# Antibody mutations against an HTH LytTR-type domain-containing protein

Target, an HTH LytTR-type domain-containing protein from Bacteroidota: MRTHTNQMPNASKIAYPYLFEKCPPELADKPKYNVTIPTGDILFIEAQVNYSVIYQHHKPAKVFSITIKNLLPRLEAKANHFIRVHKAYIINIHYVAEYTNKFIILKSGKSIPISKRRWKEVNNALSTFGFYVKAA

Starting antibody Fv: VH: EVQLQQSGPVLVKPGASVKISCKASGYNFLEYSMHWVRQSNGKSLEWIGRINPYDAKTSYKHNFKDKASLTVDKSSSTAYMELHSLTSEDSAVYYCAREQLAYWGQGTTLTVSS VL: QAVVTQESALTTSPGETVTLTCRSSTGNVADNDYFNWVQEKPDHLFTGLIAGTANRLPGVPARFSGSLIGDKAALTITGAQTEDEAIYFCALYSDLKYVFGGGTKLTVL

Predicted complex (target, then binder):
Amino acid sequence: MRTHTNQMPNASKIAYPYLFEKCPPELADKPKYNVTIPTGDILFIEAQVNYSVIYQHHKPAKVFSITIKNLLPRLEAKANHFIRVHKAYIINIHYVAEYTNKFIILKSGKSIPISKRRWKEVNNALSTFGFYVKAA
Amino acid sequence: EVQLQQSGPVLVKPGASVKISCKASGYNFLEYSMHWVRQSNGKSLEWIGRINPYDAKTSYKHNFKDKASLTVDKSSSTAYMELHSLTSEDSAVYYCAREQLAYWGQGTTLTVSS
Amino acid sequence: QAVVTQESALTTSPGETVTLTCRSSTGNVADNDYFNWVQEKPDHLFTGLIAGTANRLPGVPARFSGSLIGDKAALTITGAQTEDEAIYFCALYSDLKYVFGGGTKLTVL
Repeated sequence: MRTHTNQMPNASKIAYPYLFEKCPPELADKPKYNVTIPTGDILFIEAQVNYSVIYQHHKPAKVFSITIKNLLPRLEAKANHFIRVHKAYIINIHYVAEYTNKFIILKSGKSIPISKRRWKEVNNALSTFGFYVKAA
Repeated sequence: EVQLQQSGPVLVKPGASVKISCKASGYNFLEYSMHWVRQSNGKSLEWIGRINPYDAKTSYKHNFKDKASLTVDKSSSTAYMELHSLTSEDSAVYYCAREQLAYWGQGTTLTVSS
Repeated sequence: QAVVTQESALTTSPGETVTLTCRSSTGNVADNDYFNWVQEKPDHLFTGLIAGTANRLPGVPARFSGSLIGDKAALTITGAQTEDEAIYFCALYSDLKYVFGGGTKLTVL
């Protein structure tokens, strides 16, 4: 089976909506209000018990007190290229380099597992963006 | 604690093959790719290739495609690199390194000498 | 193909901030390129520091940070310590392959 690699636009060059709204200026210095992340900067999101870790393109990861289950609808309201691939992971399809029936390989070199029950949905979404599953 | 324990130093004659092992512990072996890197005396590090332990899928730097063969044994959480048709130019210290180069083995010194 | 260039040597003192840089010969940092930093201490002791250009790997002290400065990758050590004396390799990750730089020898006096 051949792998077809898609070139996706550079996320940092496109004005993307923010995952969270910018806070009012009077609250900007408070820790819980001083957070904005352009959706185009998000590589993937990892669940850690009661937190989500948002890994960013060329920026340090940020930690939020929210589950990925509750975070996913916010992402879906802002963009169509996020998908939950595993109980612990949401990915940004724009940063996929390749995938198999078990793992997604991101352009950063990180491997993300695909849960068995989500495989059909994930494969369909990636195929829509022009990717092919890579044979073992 | 993540550990990558490599097999000991090797001395072989030109033309031989050698198989270097890298035993992983402290994490789920199947969830992370394994990379192989060599360091030649007086030279920088050189990436050789990688293997995904779950499905044994490999990829190699072009000049290593016929030199190296990467495999895994899932039951022992061990990655292997076999090096073929060795010459003195292959004398180096060889390392396994887990995905994103996060954790490294202690290195395996390979000496190819007549 | 790509050649990754680093400073050959840098000297700093304990408590100072030092920045190591890494440049790819192919010009501007591509949007699909990512950089790793690896530390080599005596007796071939290698430790990953930074992956994905800016993400500290598990167990790495907070004084280490990765960033882009213009078209270069940078490793910054804020408040260098004597145990940070080591060789630091940059690795370009592009097209699913790594290319290593020649390493920077950091001396802490």

The site spans the target's H57–A61 loop and its strands and loops from Y95 to P113. Numbering is sequential along each chain. All complexes here are modelled, and all binding outcomes are predicted rather than measured.

## Trial 1: light-chain T53N

What does asparagine do at this CDR-L2 position?

Prediction: The modelled interface deteriorates sharply. The threonine hydrogen-bonds to and rests against target H58. The variant cannot be placed reliably, suggesting that polarity alone cannot replace threonine's fit.

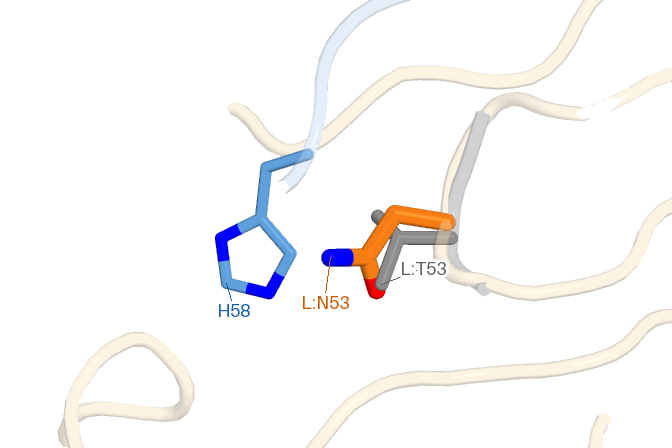
Light-chain T53N beside target H58, with old side chains gray, new ones orange and target residues blue. In every panel, a dashed line is a polar contact in that particular model; the description keeps to bonds found in a majority of the models.

## Trial 2: light-chain G52V

How does valine fare one position earlier?

Prediction: It is far inferior by the score, with no dependable pose. The glycine only grazes target H58; a side chain may crowd the loop or strain its backbone.

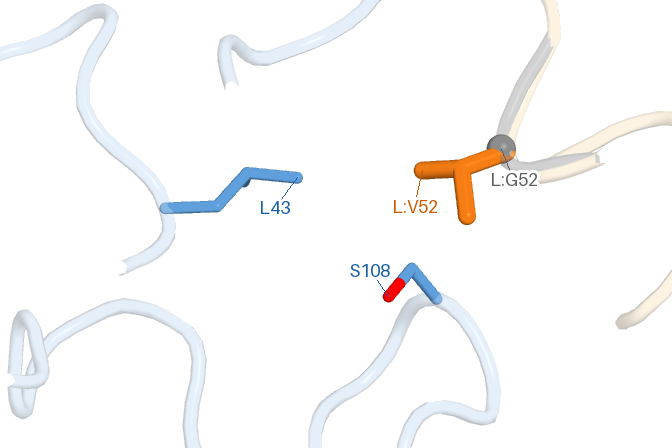
Light-chain G52V with target L43 and S108.

## Trial 3: heavy-chain D55N, light-chain A30T and Y93L

What follows from changing CDR-H2, CDR-L1 and CDR-L3 together?

Prediction: The modelled interface improves, and this becomes the running best. Heavy-chain N55 trades a faint touch on target T100 for packing against A136, while light-chain T30 has no steady contact. Light-chain L93 keeps target S108 but gives up the tyrosine's K107 and G109 contacts. Hydrogen bonds to target N101 and H57 appear, while one to K107 and a salt bridge to E98 go. No single mutation can be credited.

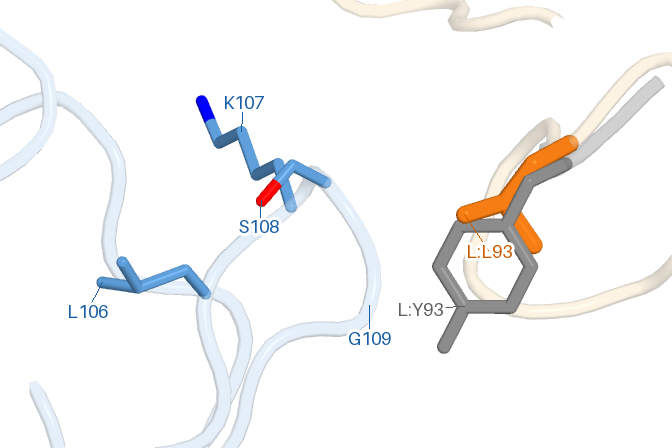
Light-chain Y93L with target L106, K107, S108 and G109.

## Trial 4: heavy-chain N55W and E99H

How do aromatic rings fare in CDR-H2 and CDR-H3?

Prediction: The pair is far inferior by the score, and its placement is uncertain. Heavy-chain N55 lay against target A136, and E99 hydrogen-bonded to target S111 and its backbone. Disturbing those bonds or adding tryptophan's bulk could be responsible.

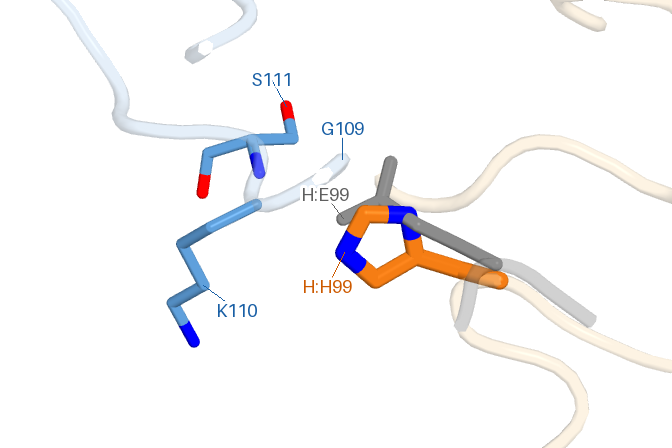
Heavy-chain E99H with target G109, K110 and S111.

## Trial 5: heavy-chain N52L, K57R and Q100L

What do two leucines and an arginine bring?

Prediction: The modelled interface deteriorates, and the antibody docks differently. Heavy-chain L100 exchanges glutamine's hydrogen bond to the target S108 backbone for packing on Y16, P17 and K78. Heavy-chain R57 pairs with target E76 and E121 instead of E98, and L52 moves to target E76 and N80. Leucine cannot make the S108 bond, which may help explain the shift.

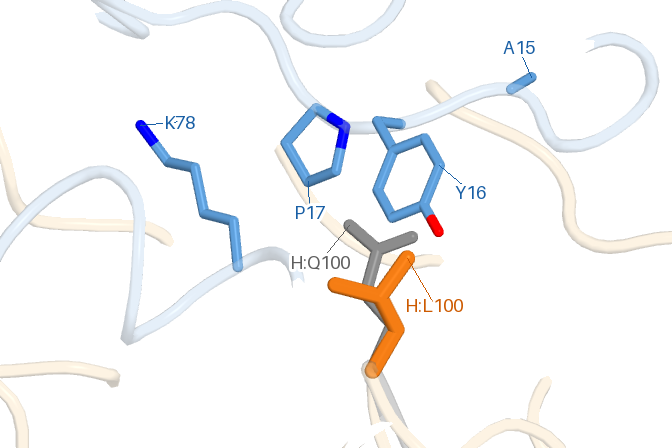
Heavy-chain Q100L with target A15, Y16, P17 and K78.

## Trial 6: light-chain L96R

What happens when this CDR-L3 leucine becomes arginine?

Prediction: The variant is far inferior by the score and lacks a trustworthy pose. The leucine packs against target A97, E98 and I105. Despite the glutamate, this spot seems to prefer a nonpolar side chain.

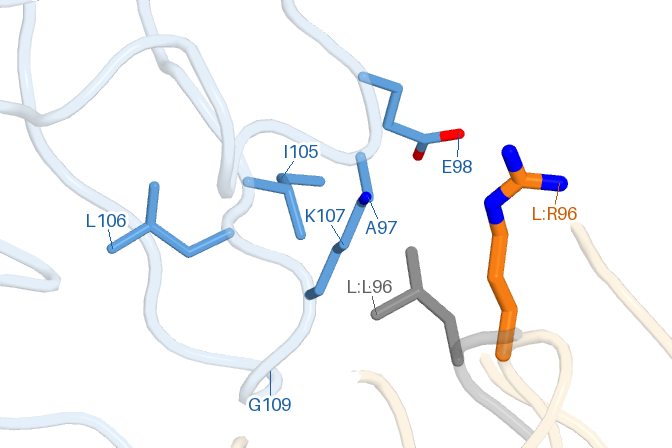
Light-chain L96R with target A97, E98, I105 and K107.

## Trial 7: light-chain G52N and L93W

How do larger residues fare in CDR-L2 and CDR-L3?

Prediction: The modelled interface deteriorates greatly, leaving no reliable pose. Light-chain G52 sat by target H58, and L93 on target S108. As with valine, losing the glycine may be enough, so tryptophan's effect is unknown.

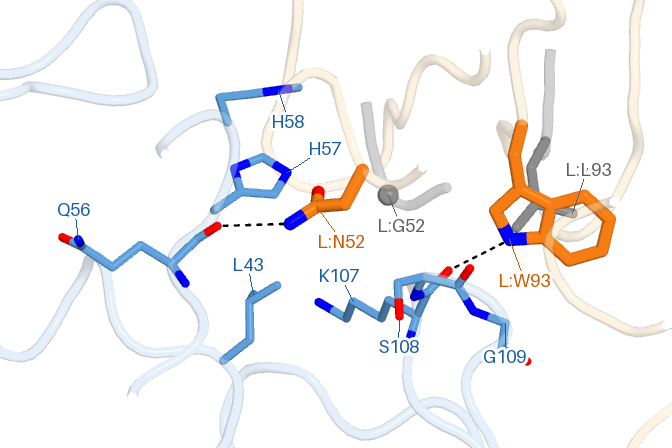
Light-chain L93W and G52N with target L43, H57, H58 and S108.

## Trial 8: heavy-chain E31R

What does reversing this CDR-H1 charge do?

Prediction: Arginine is superior by the score and joins the running best. The glutamate packed only on target F103. Arginine keeps that contact, reaches P113, and hydrogen-bonds to S111 and its backbone, so its length and donor groups probably help. Elsewhere, the hydrogen bond to target K107 returns and the one to N101 goes.

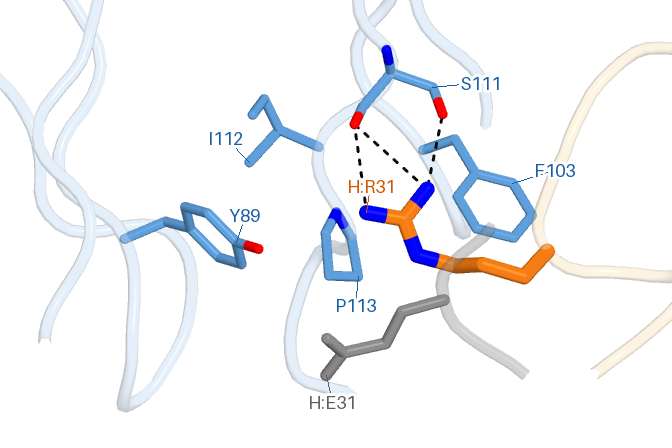
Heavy-chain E31R with target F103, S111 and P113.

## Trial 9: light-chain Y34R

How does arginine fare in place of this CDR-L1 tyrosine?

Prediction: The modelled interface deteriorates severely, with no credible placement. The tyrosine hydrogen-bonds to target H57 and packs against H57, H58, K107 and S108. Arginine probably cannot mimic a ring bridging both loops, and it brings positive charge near K107.

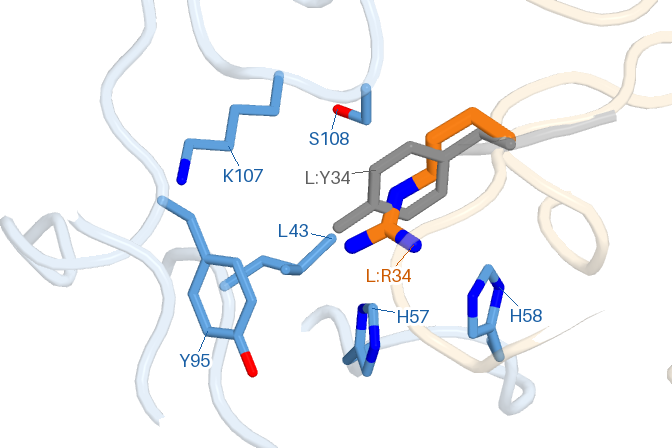
Light-chain Y34R with target H57, H58, K107 and S108.

## Trial 10: light-chain D33K and L93K

What do lysines do in CDR-L1 and CDR-L3?

Prediction: They are far inferior by the score, and the pose is unresolved. Light-chain D33 bonded to target H58 through its backbone, while L93 lay on target S108. Repulsion from target K107 and K110 is plausible but unproven.

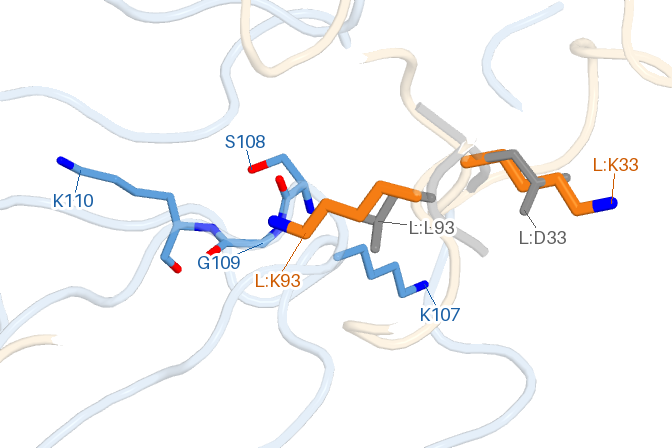
Light-chain L93K and D33K with target K107, S108 and K110.

## Trial 11: heavy-chain K57V and E99Y

How do valine in CDR-H2 and tyrosine in CDR-H3 fare?

Prediction: The modelled interface deteriorates markedly. Heavy-chain V57 packs on target K134 and A136, where lysine only brushed A135. Heavy-chain Y99 keeps the bond to the target S111 backbone but loses the one to its side chain, and heavy-chain Q100 loses S108, G109 and K110. The ring may unsettle CDR-H3, though it is not tested alone.

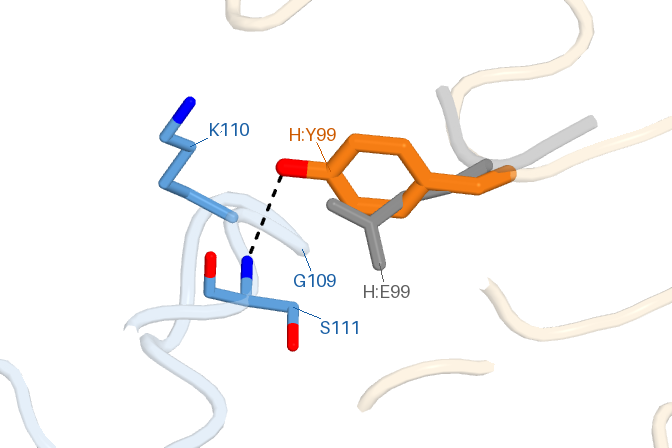
Heavy-chain E99Y with target G109, K110 and S111.

## Trial 12: heavy-chain Y32F and light-chain L93P

What follows from phenylalanine in CDR-H1 and proline in CDR-L3?

Prediction: This design is far inferior by the score and cannot be docked with confidence. Heavy-chain Y32 hardly met target S111, so proline distorting the loop against target S108 seems the likelier cause.

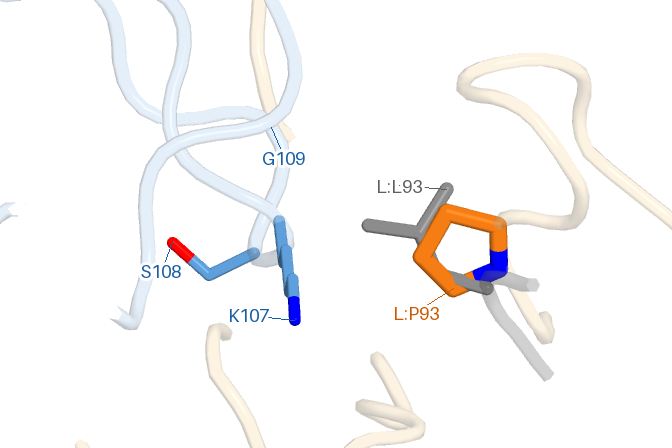
Light-chain L93P with target K107, S108 and G109.

## Trial 13: light-chain D33Y

What does tyrosine do at this CDR-L1 position?

Prediction: The score is about level, so the running best stands. Both residues bond to target H58 through their backbone, which probably explains the tolerance.

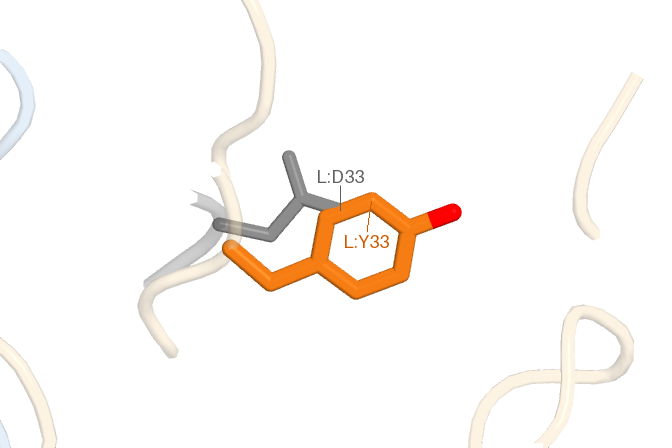
Light-chain D33Y, with no target residue near enough to draw.

## Trial 14: heavy-chain L30Q and Y32E

How do more polar residues fare in CDR-H1?

Prediction: The modelled interface holds roughly steady, and neither mutation is kept. Old and new residues alike only skim target F103 and S111. A hydrogen bond to target N101 appears, while those from heavy-chain R31 to S111 and light-chain T53 to H58 vanish. The contacts do not explain why this costs so little.

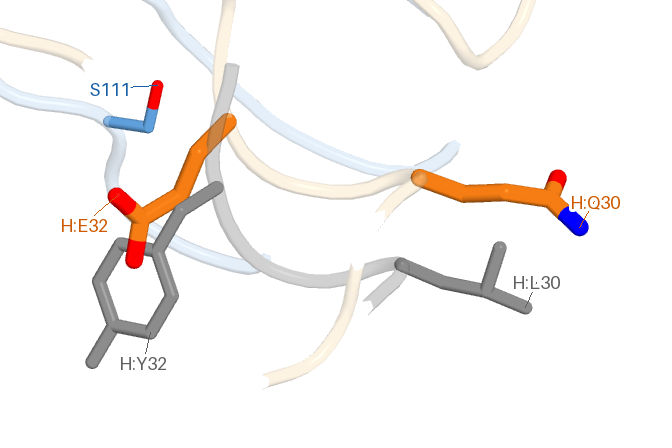
Heavy-chain L30Q and Y32E with target S111.

## Trial 15: heavy-chain R31W and Y54N, light-chain T53G

What comes of altering CDR-H1, CDR-H2 and CDR-L2 at once?

Prediction: The result is far inferior by the score, without a convincing pose. Heavy-chain R31 engaged target F103, S111 and P113, heavy-chain Y54 covered K102 and F103, and light-chain T53 held H58. Any of these losses could matter.

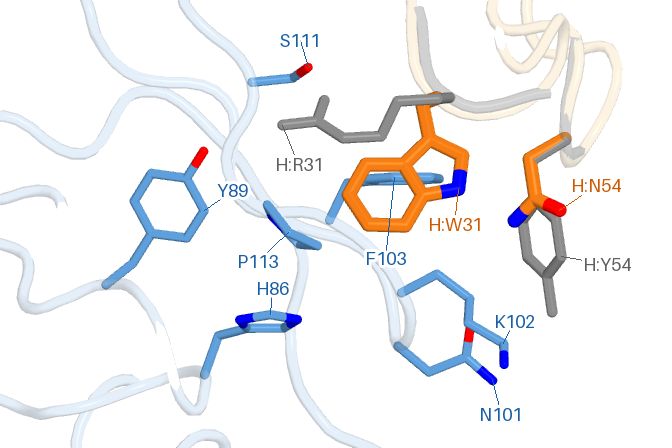
Heavy-chain R31W and Y54N with target K102, F103, S111 and P113.

## Trial 16: light-chain D31I and N32S

How do isoleucine and serine fare in CDR-L1?

Prediction: The score is essentially unchanged, and the running best stays. Light-chain I31 swaps a backbone hydrogen bond to target H57 for packing on Y95, and S32 lacks asparagine's bond to target K107. New contacts, including light-chain V29 against target H58, may compensate.

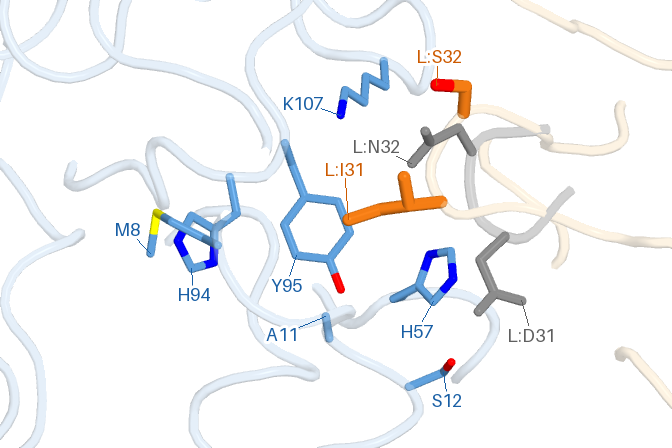
Light-chain D31I and N32S with target H57, Y95 and K107.

## Trial 17: heavy-chain S33L and N52F

What do nonpolar residues do in CDR-H1 and CDR-H2?

Prediction: The modelled interface improves, and both enter the running best. The serine had no steady contact, and the asparagine only grazed target T100. Now heavy-chain L33 packs on target I105, F52 packs on F103 and I105, and heavy-chain Y54 regains its bond to N101. Covering this hydrophobic patch probably helps, though neither mutation is isolated.

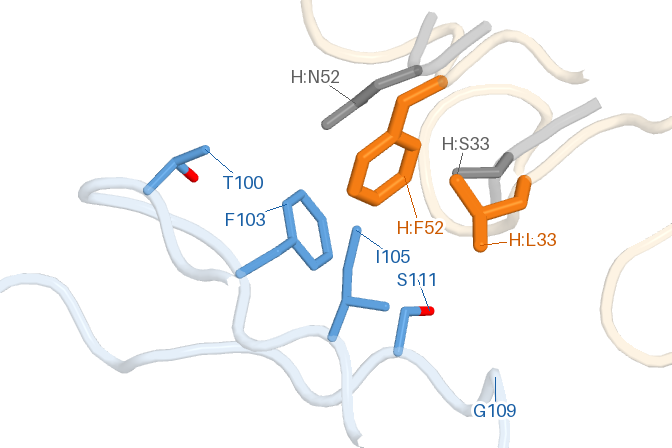
Heavy-chain N52F and S33L with target T100, F103 and I105.

## The resulting design

The overall best comes from trial 17 and is far superior to the start by the score, with a confidently modelled interface. It carries heavy-chain E31R, S33L, N52F and D55N, and light-chain A30T and Y93L.

Final sequence: VH: EVQLQQSGPVLVKPGASVKISCKASGYNFLRYLMHWVRQSNGKSLEWIGRIFPYNAKTSYKHNFKDKASLTVDKSSSTAYMELHSLTSEDSAVYYCAREQLAYWGQGTTLTVSS VL: QAVVTQESALTTSPGETVTLTCRSSTGNVTDNDYFNWVQEKPDHLFTGLIAGTANRLPGVPARFSGSLIGDKAALTITGAQTEDEAIYFCALLSDLKYVFGGGTKLTVL

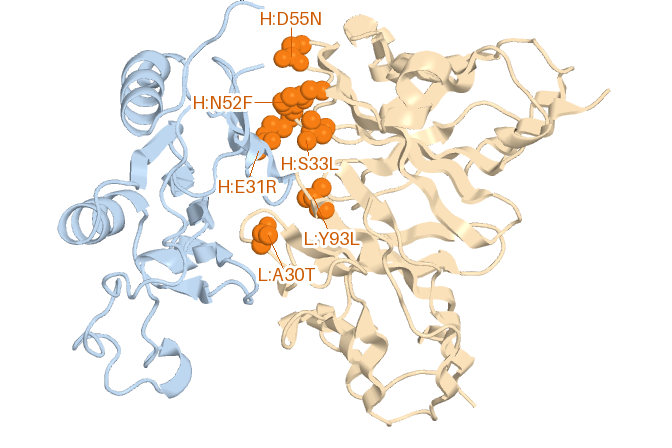
The final complex, with the target pale blue, the binder pale orange and mutated side chains as orange spheres.

## What this target wants

The predictions favor nonpolar cover for target F103 and I105, from heavy-chain L33, F52 and Y54 and light-chain L96. Along target S108–P113, they favor hydrogen-bonding side chains: heavy-chain R31, E99 and Q100. At the target's H57–H58 loop, they favor light-chain Y34's ring, T53's compact hydroxyl-bearing side chain and glycine at 52.

Heavy-chain 30 and 32 and light-chain 31–33 tolerate the neutral-scoring substitutions tried there. The models argue against arginine at light-chain 34 or 96, asparagine at light-chain 53, and a side chain at light-chain 52. Rings at heavy-chain 99, and tryptophan, lysine or proline at light-chain 93, also look best avoided, though these appear only alongside other mutations.